Antibody substitutions against a TIGR03643 family protein

The target is a TIGR03643 family protein from Pseudomonadota: MNESSAAISELIEMAWQDRITFDDIQRLTGYSESEVIRLMRAQLKPSSYRLWRKRVTGRVTKHKKKCGVAHE

The starting antibody Fv, numbered sequentially along each chain, is: VH: QVQLVQSGAEVKKPGASVKVSCKASGYTLTGLLMHWVRQAPGQGLEWIGYISIVDGNTYYNQKFKNRVTMTRDTSTSTAYMELSRLRSEDTAVYYCARVGVRPGERVTYSIIWGQGTTLTVSS VL: DIQMTQSPSSLSASVGDRVTITCKASQSLIFNGINYLNWYQQKPGKAPKLLIYAASTLASGVPSRFSGSGSGTDFTLTISPVQAEDFATYYCQQRLYMPLTFGAGTKLELK

Computed backbone of the complex, before any changes:
């Protein structure tokens, strides 16, 4: 039974996009930042997860509320 | 504004194959997945499968798994659906539909549909 | 596969009426607090148009006379008041389980 594969596929796509914040993802899917990170670790190949994790760690666009002031 | 423009109508004989194209234009929608859906004359909607925009991974309805292939060409923003070993029951309008999000102050969920491609399979 | 049972199959209404269409899923469509249920409108010769996602959230540009309600397995689309442009066929769709499945449709006709 592939109970949530369609929902998970959309979520992975959202998480991969640089301009969709964790707050947007939570509003659209109910997943918190930590839940998204856990899911991406579980669903991606290890090398893809490490690349994704590097891209999103500390990135202002993924943490919209952390970047209330525009950054350069 | 995102538009999906599909290739023109096709007439095929049983046993042949068809390849339908779906070209995306416009930049106001961040595309997530491209779905394919068909509708036989006078009937409802039937989901065929989808293709991931990011990595090209596909998921097919098992009804079509051995007969359908979905691909994409990122350089032309075009998705393709090929259906082989055609039967008269495959006569339908075939739609592509792009699932995406609209960027903006509040990101919103969106689905944009192509205009449809009519396939007629007859002897 | 998840069966989506839509009723009625057709109905007649006048402009100004309140119309209710129901959709029942054979399994719950809740995942992490979100209902993965969409409503579409389709006019003859045209592609479907998304009206509502997540059971109750209006898609961009959809008039507020459309509303969606329900949760889990039982869902309702309400049109109030019906306008001349609303005569069409309406489909529910679940987006949680593979294969994605649609209801058989409800045709709304001018009385």
């Amino acid at each position: 039974m592939n109970e949530s594969s369609a929902a998970i596929s959309e979520l992975i796509e959202m998480a991969w996009q640089d301009r969709i914040t964790f707050d947007d993802i939570q509003r659209l899917t109910g997943y918190s930042e930590s839940e998204v990170i856990r899911l991406m670790r579980a669903q991606l190949k290890p090398s893809s997860y490490r690349l994704w994790r590097k891209r999103v760690t500390g990135r202002v666009t993924k943490h919209k509320k952390k970047c209330g002031v525009a950054h350069e | 504004q995102v538009q999906l423009v599909q290739s023109g109508a096709e007439v095929k004989k049983p046993g042949a194959s068809v390849k339908v194209s779906c070209k995306a234009s416009g930049y106001t929608l961040t595309g997530l997945l491209m779905h394919w859906v068909r509708q036989a004359p006078g009937q409802g909607l039937e989901w065929i499968g989808y293709i991931s925009i990011v990595d090209g991974n596909t998921y097919y309805n098992q009804k079509f798994k051995n007969r359908v292939t979905m691909t994409r060409d990122t350089s032309t923003s075009t998705a393709y659906m090929e259906l082989s070993r055609l039967r008269s029951e495959d006569t339908a309008v075939y739609y592509c539909a792009r699932v995406g999000v609209r960027p903006g102050e509040r990101v919103t969920y969106s689905i944009i549909w192509g205009q449809g491609t009519t396939l007629t399979v007859s002897s | 596969d998840i069966q989506m049972t839509q009723s009625p199959s057709s109905l007649s209404a006048s402009v100004g009426d309140r119309v209710t269409i129901t959709c029942k899923a054979s399994q719950s469509l809740i995942f992490n607090g979100i209902n993965y249920l969409n409503w579409y409108q389709q006019k003859p010769g045209k592609a479907p148009k998304l009206l509502i996602y997540a059971a109750s959230t209006l898609a961009s540009g959809v008039p507020s006379r459309f509303s969606g309600s329900g949760s889990g397995t039982d869902f309702t689309l309400t049109i109030s008041p019906v306008q001349a442009e609303d005569f069409a066929t309406y489909y529910c769709q679940q987006r949680l389980y593979m294969p994605l499945t649609f209801g058989a449709g409800t045709k709304l006709e001018l009385k």

Every structure and binding effect described here is computed, not measured.

1. Does heavy-chain S52R retain, exceed or fall short of the starting design's predicted binding? It falls short. The serine, in CDR-H2, has no steady target contact, and with arginine the complex cannot be modelled reliably. Lost contacts do not explain this, though a long, charged side chain may simply not fit.

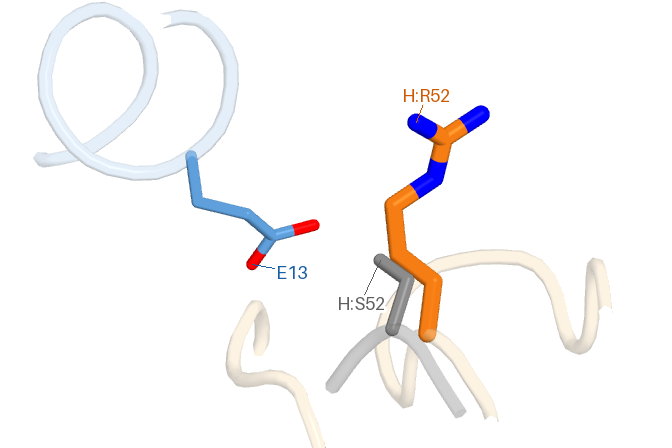
Heavy-chain S52R on the earlier pose near target E13, with the old side chain gray, the new one orange and the target blue. These views use one predicted model apiece and draw its polar contacts as dashes; the description keeps to bonds found in a majority of the models.

2. Would heavy-chain G104E help or hurt the modelled interaction? Neither, really. This CDR-H3 position makes no lasting contact as glycine or glutamate. Heavy-chain V107 loses its packing against target D24 at no evident cost, and the starting design stays.

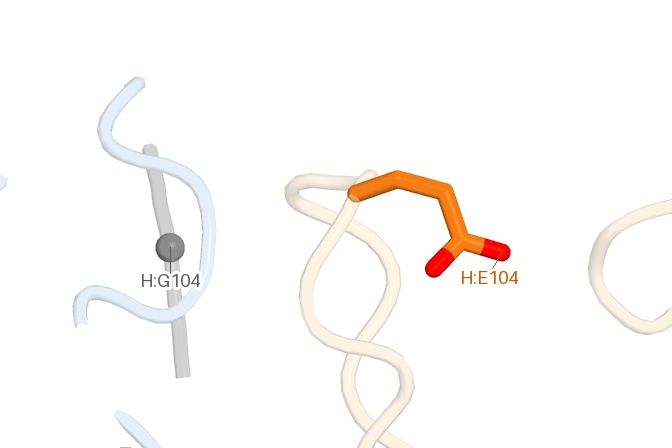
Heavy-chain G104E, with the old binder laid onto the new pose.

3. If only variants with better predicted binding are affordable, does light-chain R95N with L96H qualify? It doesn't; predicted binding drops. In CDR-L3, R95 forms a salt bridge with target E10, and L96 rests against target S4. The variant has no dependable placement. Losing the charge pair is a plausible cause, but either substitution could be responsible.

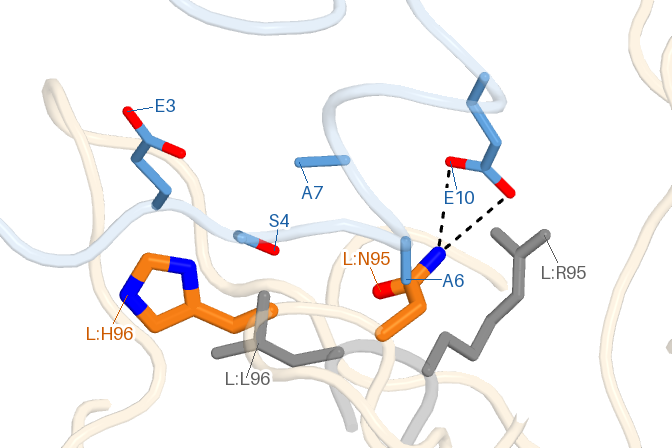
Light-chain R95N and L96H beside target S4, A6, A7 and E10.

4. Does heavy-chain G104P match, beat or trail the starting design in computed binding? It matches it and is not kept. Proline restricts the backbone but, like glycine, makes no steady contact here. Elsewhere, heavy-chain V99 gains a backbone hydrogen bond to target Q17, while heavy-chain Y109 and light-chain Y53 meet target L28. Added contacts need not improve a design.

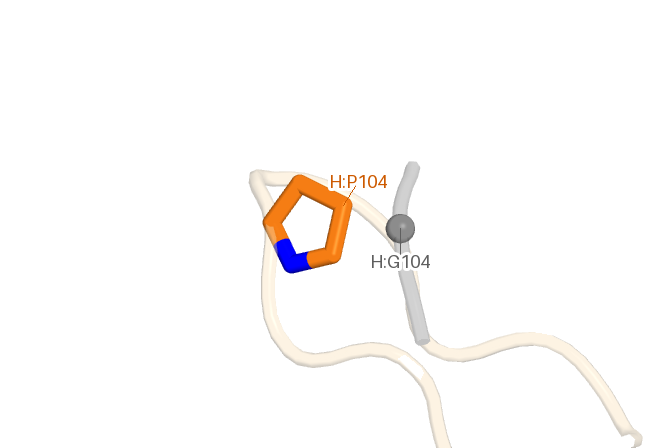
Heavy-chain G104P, with no target residue near enough to draw.

5. Would light-chain R95I strengthen or weaken predicted binding? It weakens it. Isoleucine cannot replace arginine's salt bridge to target E10, and no reliable complex emerges. Since this substitution comes alone, it suggests that the long, positively charged side chain helps anchor the antibody.

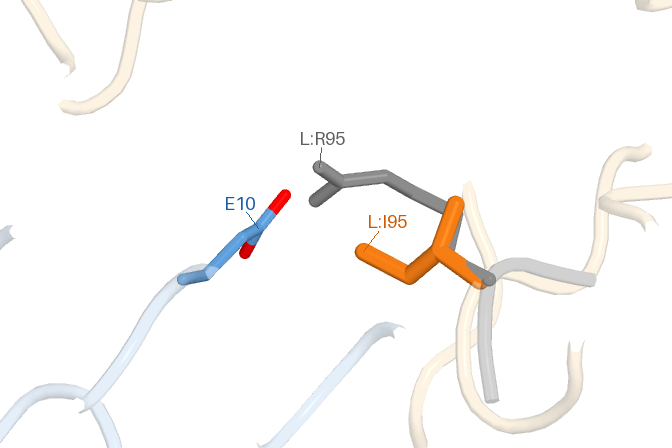
Light-chain R95I on the earlier pose, with target E10.

6. On a budget reserved for improvements, does light-chain F31L with N32W earn a place? No; computed binding falls. In CDR-L1, F31 lies against target A7, I8 and Y31, while N32 touches target G30 and Y31 and hydrogen-bonds to the G30 backbone. The variant cannot be placed with confidence. Bulky tryptophan may disrupt that polar fit, although the pair leaves the cause open.

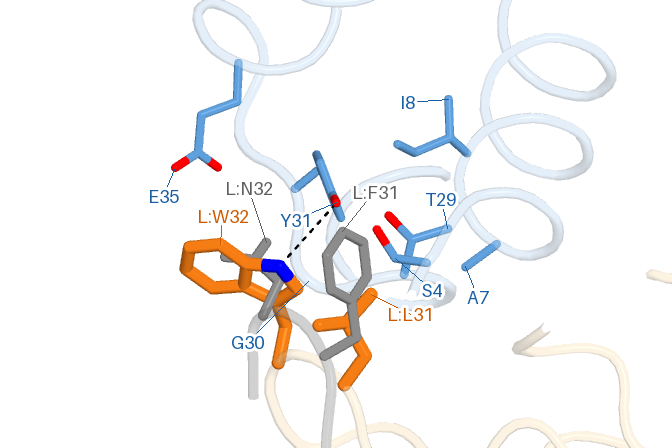
Light-chain F31L and N32W among target A7, I8, G30 and Y31.

7. Does light-chain L96V retain, exceed or fall short of the starting design's modelled binding? It exceeds it by far, becoming the best design so far. Leucine leans on target S4, whereas valine's backbone hydrogen-bonds to the backbone of target A6 and A7. Light-chain R95 also gains a backbone bond to target A7, so the shorter side chain probably lets CDR-L3 settle against the start of the helix. Heavy-chain V99 and V101 pick up target E13 and Q17 respectively, though heavy-chain Y50 loses its hydrogen bond to target S9.

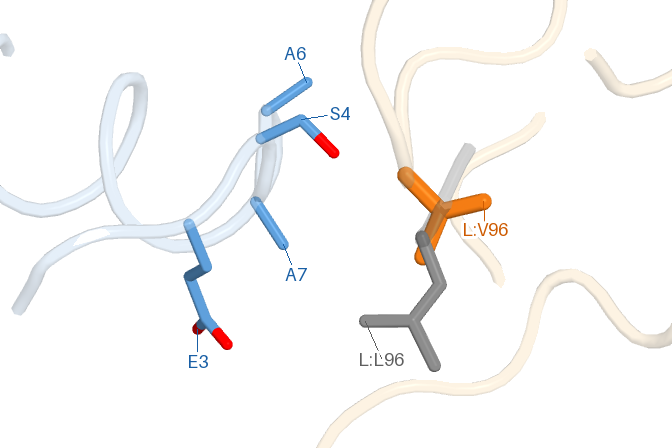
Light-chain L96V beside target E3, S4, A6 and A7.

8. Would adding heavy-chain I53A and light-chain F31L help or hurt? They are predicted to help, and both carry forward. In CDR-H2, I53 has no steady contact, but A53 makes a backbone hydrogen bond to target E13. Light-chain L31 keeps target I8 while releasing A7 and Y31. The pose shifts: heavy-chain T30 and L32 reach target Q17, and L32 also meets target M14, while heavy-chain L33 and V99 lose contacts with target E13. Smaller side chains may permit this reseating, but neither substitution can be credited alone.

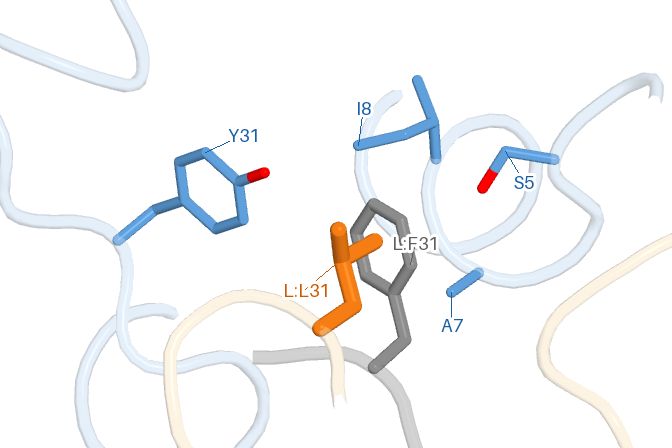
Light-chain F31L near target S5, A7, I8 and Y31.

9. If only gains count, does light-chain Y36N make the cut? It doesn't; predicted binding is flat. The CDR-L1 tyrosine sits against target A7, which the shorter asparagine only grazes. New packing, including heavy-chain L33 on target S9 and heavy-chain P103 on target R19, may compensate.

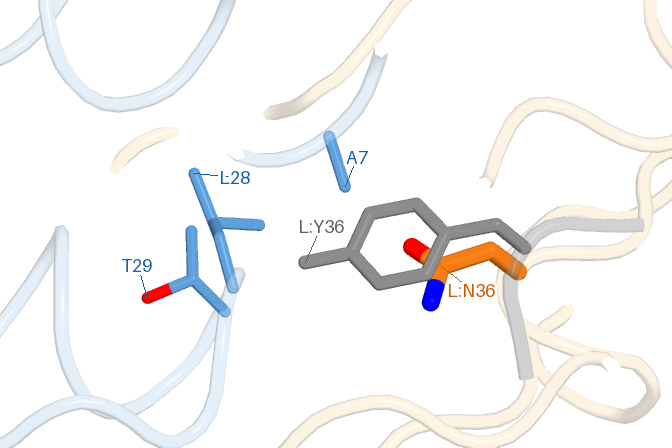
Light-chain Y36N with target A7, L28 and T29.

10. Does heavy-chain Y27V with L32D match, beat or trail the best design so far? It matches it in predicted binding and is set aside. In CDR-H1, position 27 has no steady contact either way. Leucine 32 covers target E13, M14 and Q17, whereas aspartate only brushes E13 and Q17. Heavy-chain A53 loses its bond to target E13, but fresh packing by heavy-chain V101 on target M14 and heavy-chain V107 on target I20 may offset the losses.

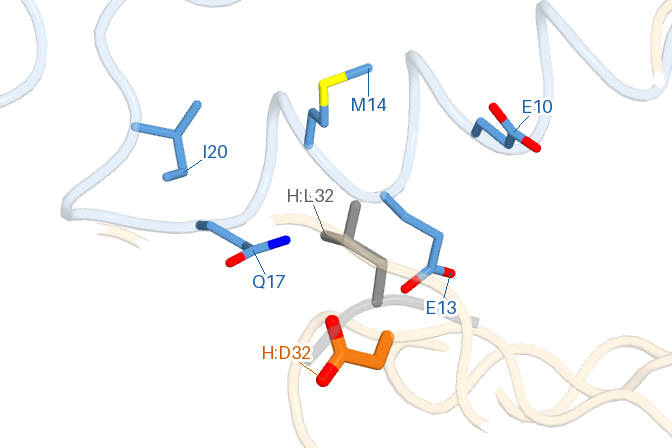
Heavy-chain L32D near target E13, M14 and Q17.

11. Would heavy-chain Y109H help or hurt the computed interaction? It helps, and joins the best design so far. This CDR-H3 tyrosine now only skims target E10 and L28, and histidine skims just L28. Meanwhile, heavy-chain H35 and the heavy-chain L33 backbone gain hydrogen bonds to target E10, and heavy-chain R106 no longer sits near the like charges of target R27 and K65. The smaller ring may act indirectly, making room around target E10.

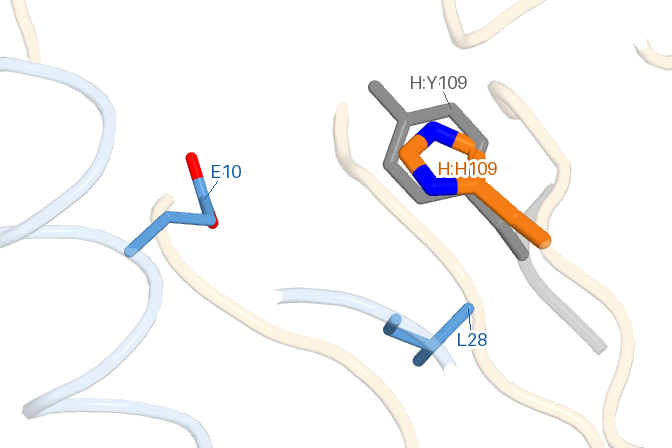
Heavy-chain Y109H beside target E10 and L28.

12. With room only for improvements, does heavy-chain V107L with light-chain M98Y qualify? No; expected binding goes down. In CDR-H3, valine contacts target D24, R27 and L28; leucine adds target I20 and meets R27 through a backbone hydrogen bond. In CDR-L3, tyrosine keeps methionine's contacts with target S4 and A6 and adds S5 and S9. However, heavy-chain L33 and Y50 lose their hydrogen bonds to target E10 and S9 respectively, and heavy-chain R106 approaches target R27 again. These costs may outweigh the extra packing.

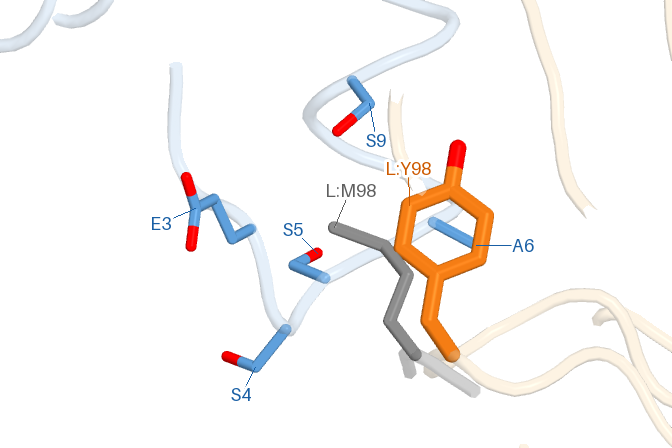
Light-chain M98Y among target S4, S5, A6 and S9.

13. Does light-chain N32H retain, exceed or fall short of the predicted binding of the best design so far? It retains it, and asparagine stays. Histidine still touches target Y31 but exchanges the hydrogen bond to the target G30 backbone for one to target E35, apparently an even trade.

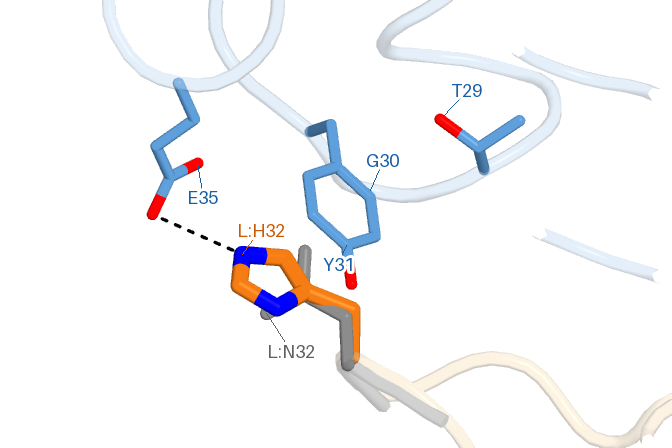
Light-chain N32H near target G30, Y31 and E35.

14. Would heavy-chain V107K with light-chain R95L help or hurt modelled binding? It hurts greatly. Lysine puts a charge where valine nestles against target D24, R27 and L28, and leucine cannot form the salt bridge to target E10. No trustworthy pose results. This agrees with the other replacements of light-chain R95, though lysine's share is unknown.

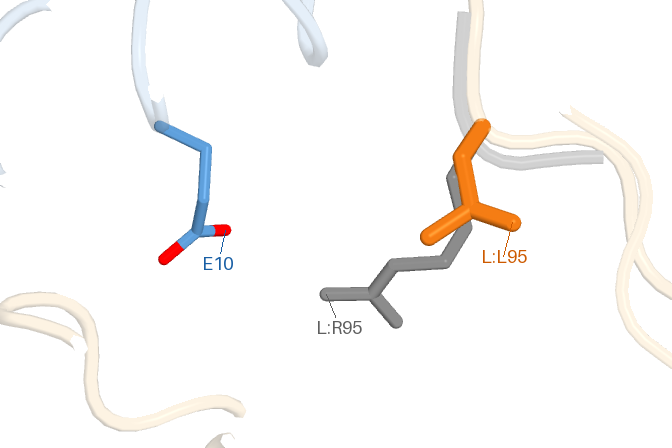
Light-chain R95L on the earlier pose, with target E10.

15. If a variant must improve predicted binding to be funded, does light-chain M98Y alone qualify? It doesn't; predicted binding declines. Tyrosine again extends methionine's reach to target S5 and S9, while heavy-chain Y50 loses target S9 and heavy-chain L33 loses its bond to target E10. This substitution therefore suffices for those losses, perhaps because its ring crowds the heavy chain.

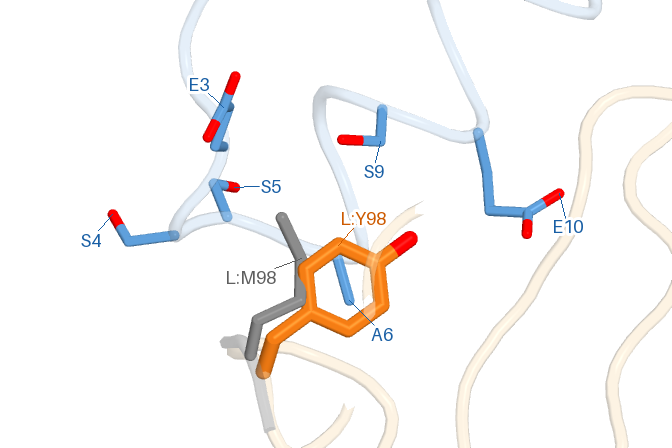
Light-chain M98Y with target S4, S5, A6, S9 and E10.

The best design overall carries heavy-chain I53A and Y109H with light-chain F31L and L96V. It has a confidently modelled interface and is predicted to bind far better than the start: VH: QVQLVQSGAEVKKPGASVKVSCKASGYTLTGLLMHWVRQAPGQGLEWIGYISAVDGNTYYNQKFKNRVTMTRDTSTSTAYMELSRLRSEDTAVYYCARVGVRPGERVTHSIIWGQGTTLTVSS VL: DIQMTQSPSSLSASVGDRVTITCKASQSLILNGINYLNWYQQKPGKAPKLLIYAASTLASGVPSRFSGSGSGTDFTLTISPVQAEDFATYYCQQRVYMPLTFGAGTKLELK

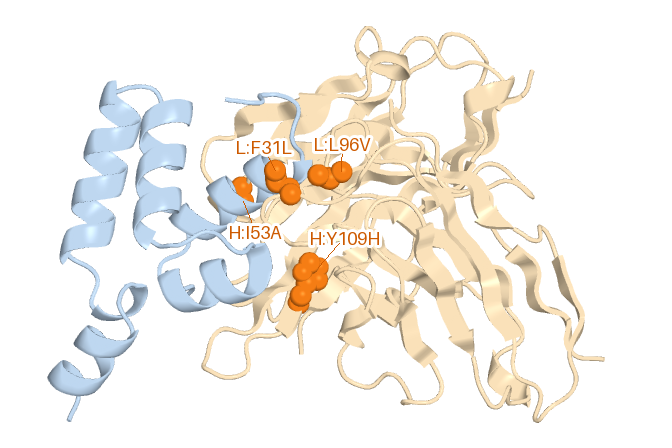
The final complex, with the target pale blue, the binder pale orange and the substituted side chains as orange spheres.

What does this target want? The predictions favor surrounding target E10 with polar partners: arginine at light-chain 95, heavy-chain H35 and the heavy-chain L33 backbone, with histidine rather than tyrosine at heavy-chain 109. They favor compact valine at light-chain 96 and flexible methionine at 98, where CDR-L3 bonds to the backbone of target S4, A6 and A7. Heavy-chain A53, facing target E13, and light-chain L31, facing target I8, are favored as a pair. Nonpolar heavy-chain V101 and V107 cover the patch around target L28, and light-chain 32 accepts asparagine or histidine, both hydrogen-bonding side chains.

The predictions argue against removing the charge at light-chain 95, or placing arginine at heavy-chain 52 or tyrosine at light-chain 98. Tryptophan at light-chain 32 and lysine at heavy-chain 107 are suspect, though neither is tested alone. Overall, they favor side chains that leave room for hydrogen bonds over bulk that merely touches more of the target.